The target is an acyltransferase from Flammeovirga pectinis.

Target sequence: MYISMFLKEEKQKFIGIGSIIVSREYISIGKGTHVAEYTVIRDQDHLISDLNKFHTKPIIIKENVWICNKVSILKGTTINSNSILGAHAVVNKDIPANSLAVGIPVEIK

Starting antibody Fv, with heavy (HC) and light (LC) chains each numbered sequentially: VH: QVQLQESGPGLVKPSETLSLTCAVSGHSVTSFALNGWIRQPPGRGLEWIGSIFNRFLTFTNPSLKSRATISVDTSKNQFSLKLNSVTAADTAVYYCARTYVDNFLFLYWGQGTLVTVSS VL: DIQLTQSPSFLSASVGDRVTIICRASQGIIDELAWYQQKPGKAPKLLIYAADRLQSGVPSRFSGSGSGTEFTLTISSLQPEDFATYYCQQGLDVSATFGQGTKVEIK

Folding the sequences together gives this model.
């Protein structure tokens, strides 16, 4: 009763073992989102013209996103609510809500 | 411990609708996993019918897409299969199954239920 | 659509033998392959996931290897309880695909 109602009121995000989040500008992960093991989320790349410098763009991961294992989420992407990122996917573009994205790089299925 | 149990009629007449339900215990039916149906005709291999994520995102074997519907009942923590217009070729053991959270590999399986399509 | 082909389809072996089963995918699936054991009248049981990871409670005589398009299940010393049908499944795409099965019989 109380425990059940308490758990239903608050959803937490989960980040699995070996996952790496490297933020130089801004990364947000919405509530209820699940990041499975060994996923990499990075909001930057090195500048090709100067490897001591970075180009950054925010990553926005919204609510209730299912991110499977060994996914790479690249800078400047928005992953909208209730979407699924399949294992080993490389996310190089925005993902619509309620959709499945798989592959290297991702295609929306 | 996640457990799955199929239920439904074991005998269905040709041209009618096969209807099966899978009760999920140990996890919410809407938690991060695919809930799926796989069938096995007698003496034959495994054929994936379809899967559902949560209540709304379904994926169906193209060969069955026009006939198969998968749905979720969150209040009973169950998911279901309806297969329309059955023939003798639909006679099989029907399994419900559920992936783990990491990928699309089926970890949890029900015991299976034989459905015979016969007059 | 990813197709899986197992070889051999049928295998006769003795207790103590080393058994090898191959699964080939029509396109690369990285390491997203599982192996299942199925005994008559029972549901498939997961043995190996991620190509080479042993599922909890599975005997160490079972092992998996491979990546990309070719995968192998090995039973290092066949036991009486290992006579069953073995299936591979790819888990990279949501459209689950199973191999046609390999039946392992005694003698």
């Amino acid at each position: 009763m109380y425990i059940s109602m308490f758990l239903k009121e608050e959803k937490q995000k989960f980040i699995g073992i070996g996952s790496i989040i490297v933020s130089r500008e801004y990364i947000s992960i919405g509530k209820g989102t699940h990041v499975a093991e060994y996923t990499v989320i990075r909001d930057q790349d090195h500048l090709i013209s100067d490897l001591n410098k970075f180009h950054t763009k925010p990553i926005i991961i919204k609510e209730n996103v299912w991110i499977c294992n060994k996914v790479s989420i690249l800078k400047g992407t928005t992953i909208n609510s209730n979407s699924i990122l399949g294992a080993h996917a490389v996310v190089n573009k925005d993902i619509p809500a309620n959709s499945l994205a798989v592959g290297i790089p991702v295609e929306i299925k | 411990q996640v457990q799955l149990q199929e239920s439904g009629p074991g005998l269905v007449k040709p041209s009618e609708t096969l209807s099966l339900t899978c009760a999920v215990s140990g996890h919410s039916v809407t938690s991060f996993a695919l809930n799926g149906w796989i069938r096995q005709p007698p003496g034959r291999g495994l054929e994936w019918i379809g899967s559902i994520f949560n209540r709304f995102l379904t994926f169906t074997n193209p060969s069955l897409k026009s006939r198969a519907t998968i749905s979720v009942d969150t209040s009973k923590n169950q998911f279901s299969l309806k297969l329309n217009s059955v023939t003798a070729a639909d006679t099989a053991v029907y399994y419900c199954a559920r992936t783990y959270v990491d990928n699309f590999l089926f970890l949890y399986w029900g015991q299976g239920t034989l459905v015979t399509v016969s007059s | 659509d990813i197709q899986l082909t197992q070889s051999p389809s049928f295998l006769s072996a003795s207790v103590g033998d080393r058994v090898t089963i191959i699964c080939r995918a029509s396109q690369g699936i990285i390491d997203e392959l599982a192996w299942y054991q199925q005994k008559p009248g029972k549901a498939p049981k997961l043995l190996i996931y991620a190509a080479d990871r042993l599922q909890s409670g599975v005997p160490s005589r079972f092992s998996g290897s491979g990546s990309g398009t070719e995968f192998t299940l090995t039973i290092s010393s066949l036991q009486p309880e290992d006579f069953a049908t073995y299936y591979c499944q790819q888990g990279l795409d949501v459209s689950a695909t199973f191999g046609q099965g390999t039946k392992v019989e005694i003698k």

All structures and binding effects described here are predicted by computation, and none is measured.

## Candidate 1: LC D31Q, LC L92E

With LC D31Q in CDR-L1 and LC L92E in CDR-L3, the candidate is inferior by the score to the starting design, which remains the running best. LC D31 originally forms a salt bridge with target K70 and a hydrogen bond to target H88, while LC L92 rests against that histidine. The mutant cannot be placed reliably. Losing the charge pair could be responsible, as could putting an acid at a nonpolar contact.

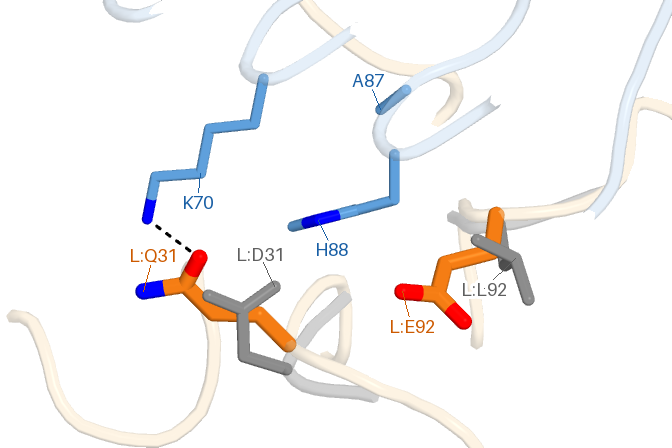
LC D31Q and LC L92E near target K70, A87 and H88, with old side chains gray, new ones orange and target residues blue. In every panel, a dashed line is a polar contact in that particular model; only those that persist from model to model count as bonds in the text.

## Candidate 2: HC F32Y, LC L92I

HC F32Y in CDR-H1, paired with LC L92I, leaves the score about level, and neither is kept. The tyrosine retains most of the phenylalanine's packing, including target H34 and W66, drops target V65, and adds hydrogen bonds to target N64 and the G32 backbone. LC I92 trades packing on target H88 for glancing contact with target A87 and V102. Gains and losses may cancel.

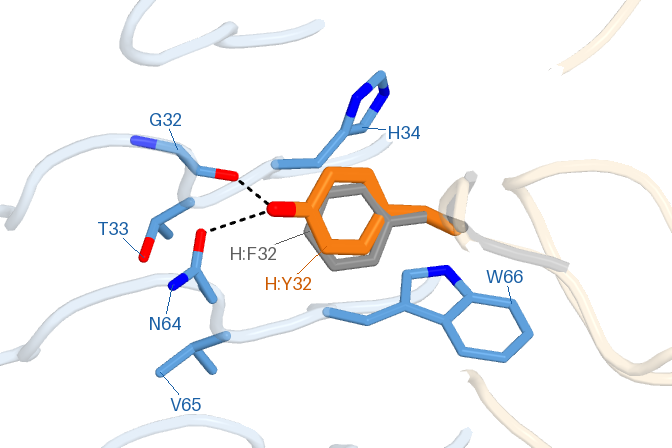
HC F32Y beside target G32, H34, N64 and W66.

## Candidate 3: HC F53L, LC E32A

The calculation disfavors HC F53L in CDR-H2 combined with LC E32A in CDR-L1. In the running best, HC F53 lies against target W66 and I84, and LC E32 packs against target A87 and H88, hydrogen-bonding to the latter. No dependable pose emerges for the mutant. Leucine lacks the flat aromatic face and alanine cannot make the side-chain bond, so either could contribute.

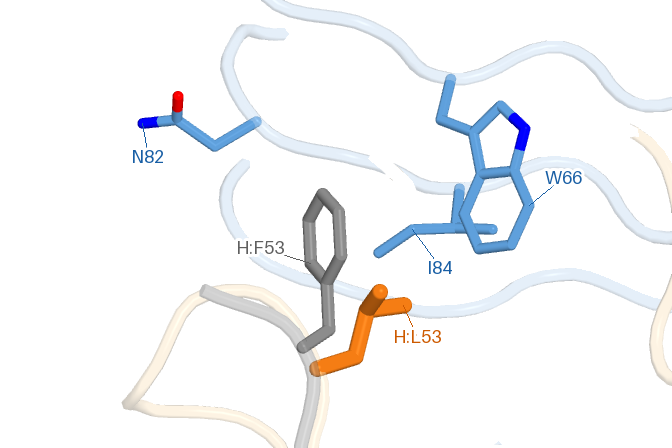
HC F53L beside target W66, N82 and I84.

## Candidate 4: HC F32H, HC V101S

HC F32H together with HC V101S in CDR-H3 is superior by the score and becomes the running best. HC H32 covers less than the phenylalanine but still packs against target H34 and W66. HC S101 keeps the valine's contact with target H34 and backbone hydrogen bond to target W66, then adds side-chain and backbone bonds to target H34. Elsewhere, HC F53 reaches target N82 and HC F59 reaches target I84. A small hydroxyl plausibly suits the neighboring histidine, though the two mutations share the credit.

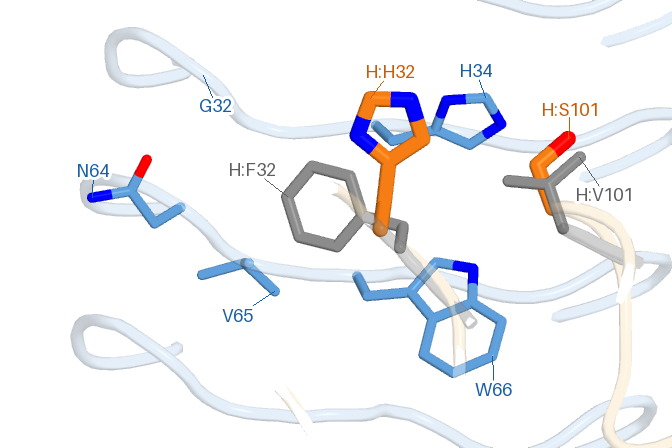
HC F32H and HC V101S near target H34, N64 and W66.

## Candidate 5: HC L34Y, HC D102S

HC L34Y in CDR-H1 and HC D102S in CDR-H3 are strongly disfavored by the calculation. Beforehand, HC L34 packs against target W66, and HC D102 shares a backbone hydrogen bond with target N69 while sitting near the like-charged target E37. The new pose is too uncertain to read. Serine should relieve that repulsion, so crowding by the tyrosine is the more natural suspect, although this pair cannot establish it.

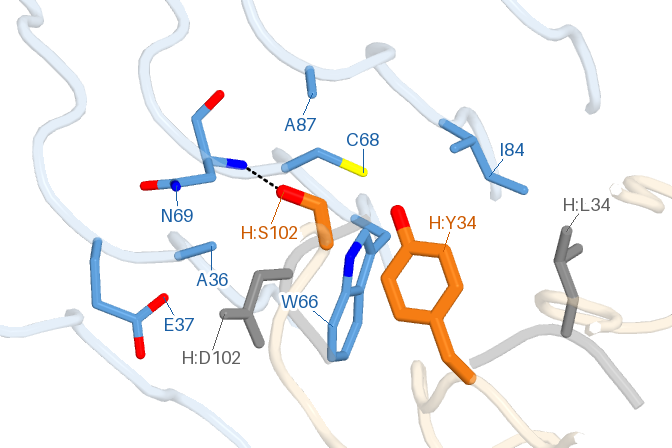
HC L34Y and HC D102S near target E37, W66 and N69.

## Candidate 6: HC H32R, LC D31T

Introducing HC H32R and LC D31T gives a candidate inferior by the score. The arginine preserves packing on target H34 and W66 and hydrogen-bonds to target H34, but HC S101 loses its own bonds to that residue. LC T31 makes no stable contact, giving up the aspartate's links to target K70 and H88. A salt bridge gained between LC D93 and target K109 apparently does not compensate.

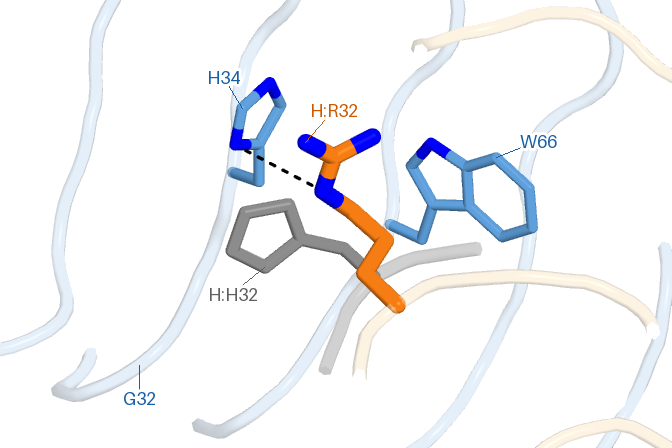
HC H32R beside target G32, H34 and W66.

## Candidate 7: HC L34I, HC F53Y

Two conservative mutations, HC L34I and HC F53Y, are disfavored by the calculation. Both residues still meet target W66, and the tyrosine keeps target I84 but loses target N82. HC F59 also leaves target I84, and HC S101 no longer hydrogen-bonds to target H34. The changed branching or added hydroxyl may shift the loops enough to disturb these neighbors.

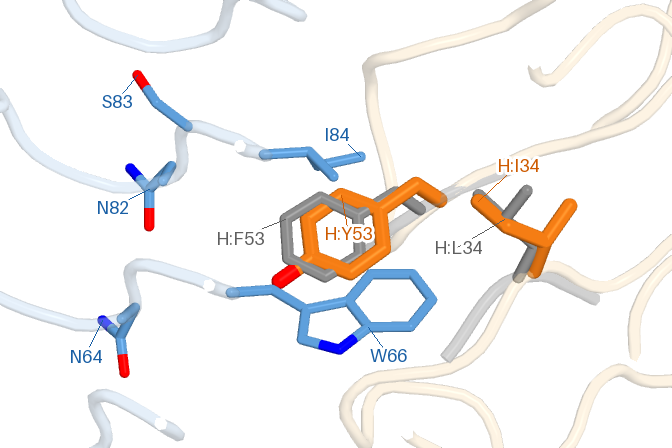
HC L34I and HC F53Y near target W66, N82 and I84.

## Candidate 8: HC L34I, LC L92R

By the score, HC L34I with LC L92R is far inferior to the running best. The original leucines pack against target W66 on the HC side and merely graze target A87, H88 and V102 on the LC side. The mutant has no trustworthy pose. Since HC I34 allowed one in candidate 7, the long, charged arginine may account for the larger drop.

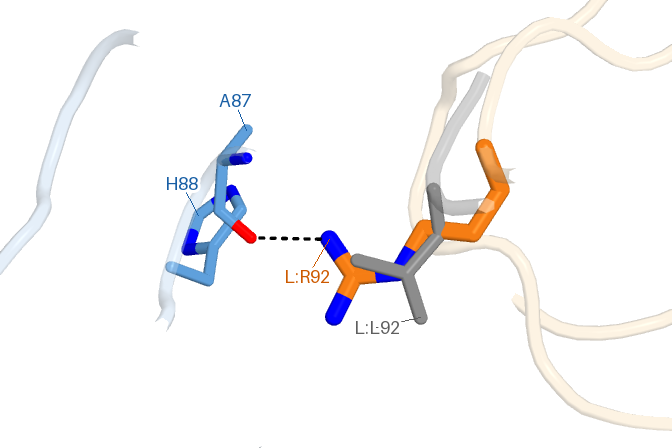
LC L92R beside target A87 and H88.

## Candidate 9: HC A33G, HC S101G

The calculation disfavors the double glycine candidate, HC A33G with HC S101G. HC position 33 only brushes target W66 either way. HC G101 does no more than that, losing the serine's hydrogen bonds to target H34 and W66. HC D102 picks up bonds to both but stops packing against target N69. The missing hydroxyl and greater loop flexibility are both plausible costs.

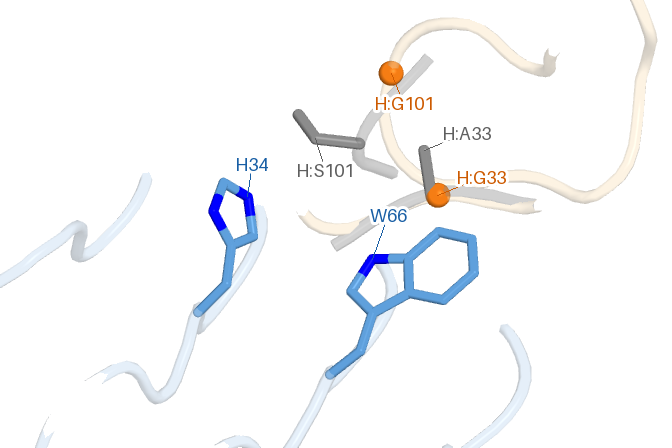
HC A33G and HC S101G near target H34 and W66.

## Candidate 10: HC L34F, HC S101D

HC L34F plus HC S101D proves far inferior by the score. Both original residues engage target W66, the serine also bonding to target H34, and their replacements yield no reliable complex. As in candidate 5, a ring at HC position 34 may be too bulky. The aspartate also adds negative charge next to HC D102, which is already close to target E37.

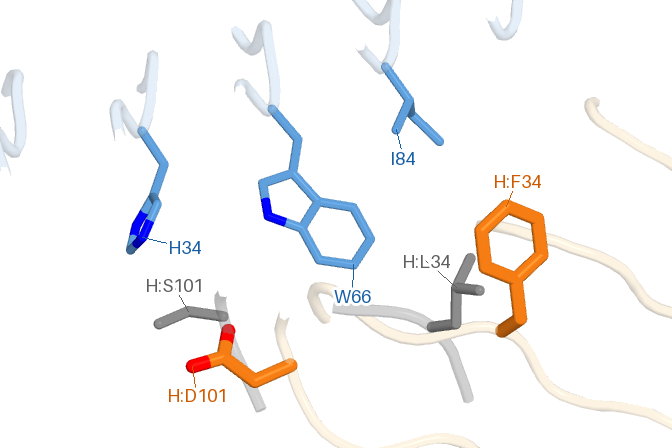
HC L34F and HC S101D near target H34, W66 and I84.

## Candidate 11: HC N103S, LC I30F

HC N103S in CDR-H3 and LC I30F in CDR-L1 are favored by the calculation, and both enter the running best. LC F30 keeps the isoleucine's packing on target H88 and extends to target I104. HC S103, like the asparagine, only skims target W66, C68 and N69. HC D102 exchanges packing on target N69 for another hydrogen bond, while HC S101 loses its backbone bond to target H34. The ring's wider nonpolar contact is an appealing explanation, but its effect is not isolated.

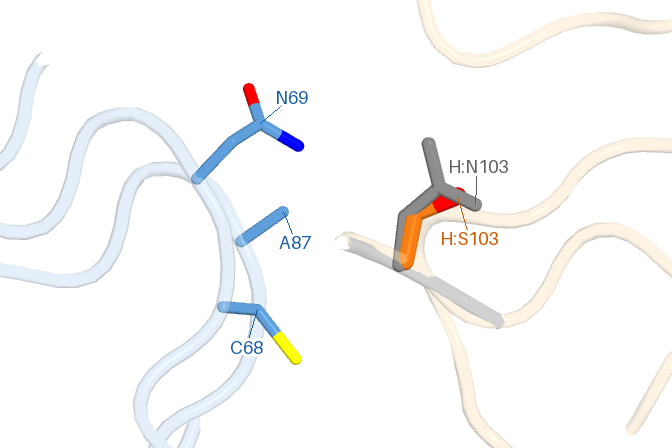
HC N103S beside target C68, N69 and A87.

## Candidate 12: HC T30I, HC L57M

The score is essentially unchanged by HC T30I in CDR-H1 and HC L57M in CDR-H2, so the running best stands. HC position 30 has no persistent target contact with either side chain. Methionine lies against target I84, N98 and S99 just as leucine does, suggesting that the two fill this site similarly.

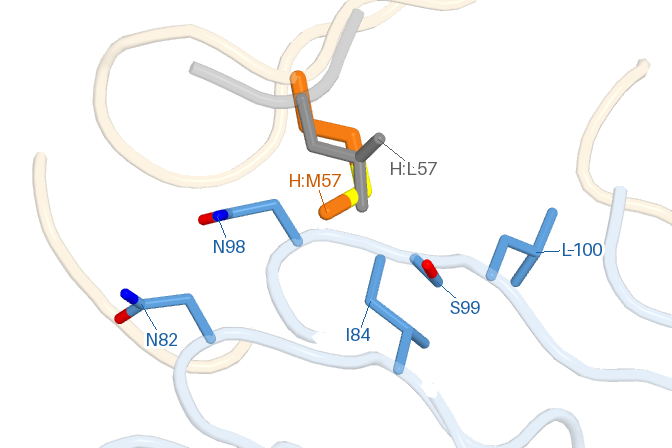
HC L57M beside target I84, N98 and S99.

## Candidate 13: HC F56Q, LC V94Y

Combining HC F56Q in CDR-H2 with LC V94Y in CDR-L3 is inferior by the score. HC F56 has no stable contact in the running best, and glutamine just brushes target N98. LC Y94 retains the valine's packing on target L100 and adds target K109. These contacts do not explain the decline.

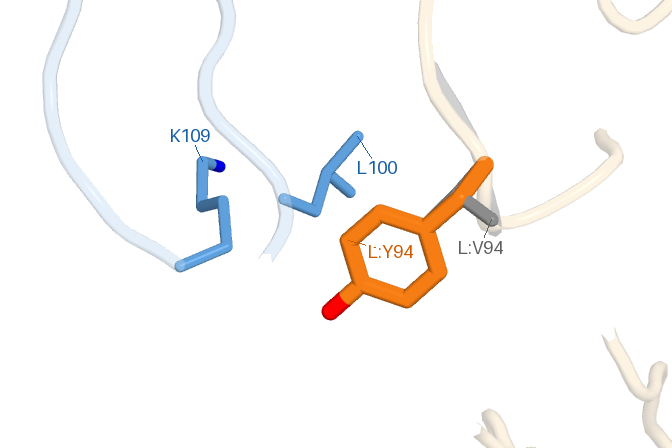
LC V94Y beside target L100 and K109.

## Candidate 14: HC H32N, HC F56Y

The calculation is about indifferent to HC H32N with HC F56Y, and neither is carried forward. Asparagine reproduces the histidine's current contacts, a hydrogen bond to the target G32 backbone and packing on target H34 and W66, so a ring seems unnecessary here. HC Y56 remains disengaged. Extra bonds from HC N54 to target N82 and HC S101 to target H34 bring no clear benefit.

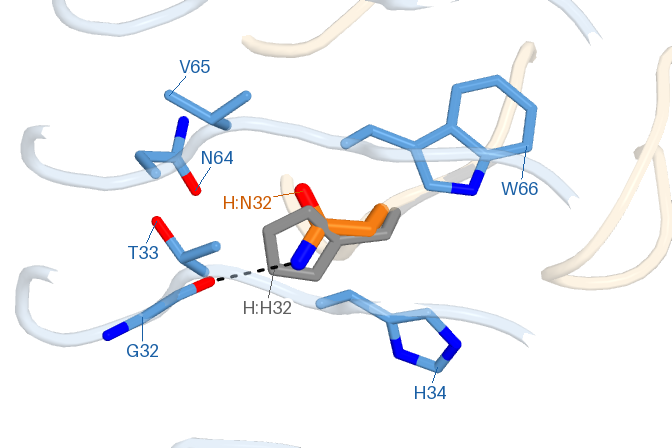
HC H32N beside target G32, H34 and W66.

## Candidate 15: HC L57I, LC D31Y

HC L57I with LC D31Y is heavily disfavored by the calculation. The leucine's packing on target I84, N98 and S99 and the aspartate's salt bridge to target K70 give way to an unresolved pose. Isoleucine's branching may fit poorly, but this is also the third replacement of LC D31 to accompany a decline, which points toward the lost charge.

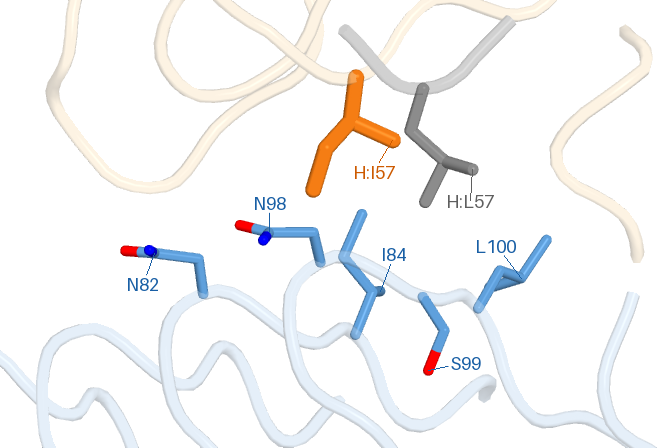
HC L57I beside target I84, N98 and S99.

## Candidate 16: HC L34T, HC F53M

With HC L34T and HC F53M, the design is inferior by the score. Threonine hardly reaches target W66, and methionine holds target W66 and I84 but loses target N82. HC L57 and HC F59 both leave target I84, gaining target L100 and K109 respectively. Thinner coverage of the hydrophobic W66 and I84 patch may be the cost.

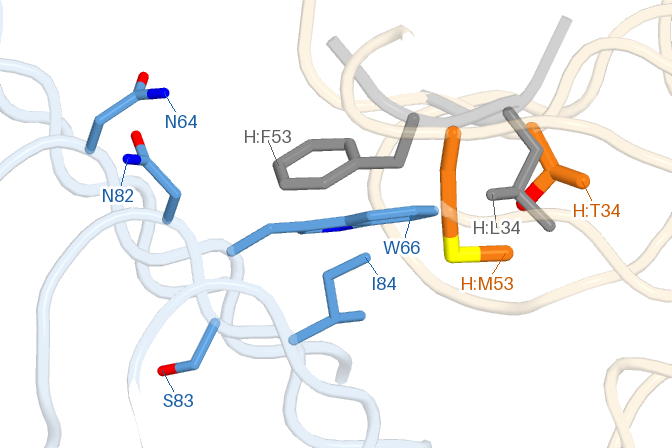
HC L34T and HC F53M near target W66, N82 and I84.

## Candidate 17: HC L57M, HC D102S

HC L57M and HC D102S together are far superior by the score and become the running best. Methionine again matches the leucine's contacts. HC S102 replaces the like-charge encounter with target E37 with a hydrogen bond, preserves the backbone bonds to target N69 and packs against it. Because HC L57M made no evident difference in candidate 12, relief of the repulsion probably drives the gain. This also strengthens the suspicion that HC L34Y caused the drop in candidate 5.

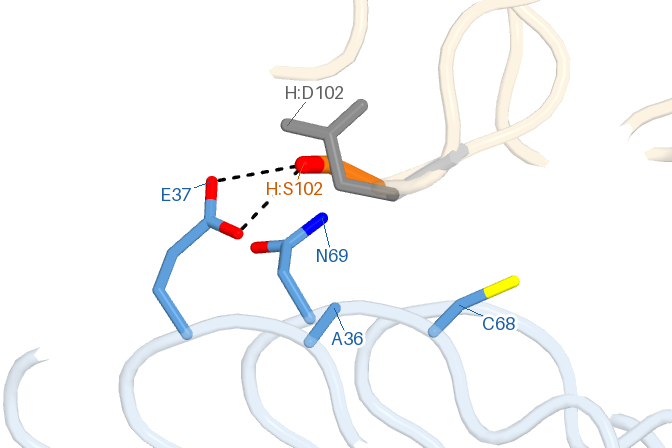
HC D102S beside target A36, E37, C68 and N69.

## Candidate 18: HC L34G, LC L92F

HC L34G with LC L92F comes out roughly even by the score and is not retained. Glycine reduces packing on target W66 to a slight touch. LC F92 grazes target A87 and H88 as leucine does, plus target V102 and G103. Nearby, HC H32 gains target N64 and HC F53 gains target L100, perhaps offsetting the loss. HC position 34 seems to tolerate an empty space better than a ring.

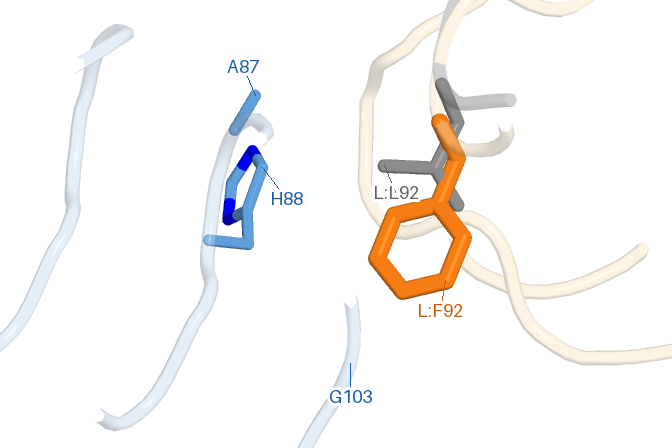
LC L92F beside target A87, H88 and G103.

## What the predictions favor

The overall best is candidate 17, far superior by the score to the start and modelled with a confident interface. It carries HC F32H, L57M, V101S, D102S and N103S, plus LC I30F.

Final sequence: VH: QVQLQESGPGLVKPSETLSLTCAVSGHSVTSHALNGWIRQPPGRGLEWIGSIFNRFMTFTNPSLKSRATISVDTSKNQFSLKLNSVTAADTAVYYCARTYSSSFLFLYWGQGTLVTVSS VL: DIQLTQSPSFLSASVGDRVTIICRASQGIFDELAWYQQKPGKAPKLLIYAADRLQSGVPSRFSGSGSGTEFTLTISSLQPEDFATYYCQQGLDVSATFGQGTKVEIK

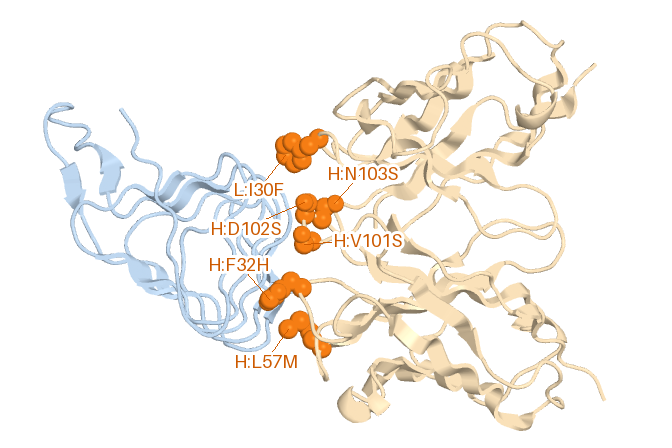
The whole final complex, with the target pale blue, the binder pale orange and side chains that differ from the start as orange spheres.

The predictions favor a hydrophobic center over target W66, I84 and L100, supplied by HC F53, F59 and F104, with leucine or methionine at HC position 57 and LC V94 alongside. Beside it, they favor a moderate polar residue, histidine or asparagine, at HC position 32, and small hydroxyl side chains in CDR-H3: HC S101 for target H34 and HC S102 for target E37, with backbone bonds to target W66 and N69.

On the light chain, the favored design places LC F30 against target H88 and I104. Its acids have complementary partners: LC D31 pairs with target K70, LC D93 with target K109, and LC E32 hydrogen-bonds to target N69 and H88.

Because mutations were tested in pairs, individual cautions remain inferences. The calculations argue against an acid facing target E37, an aromatic ring at HC position 34, a charge at LC position 92, and replacing LC D31 or HC F53.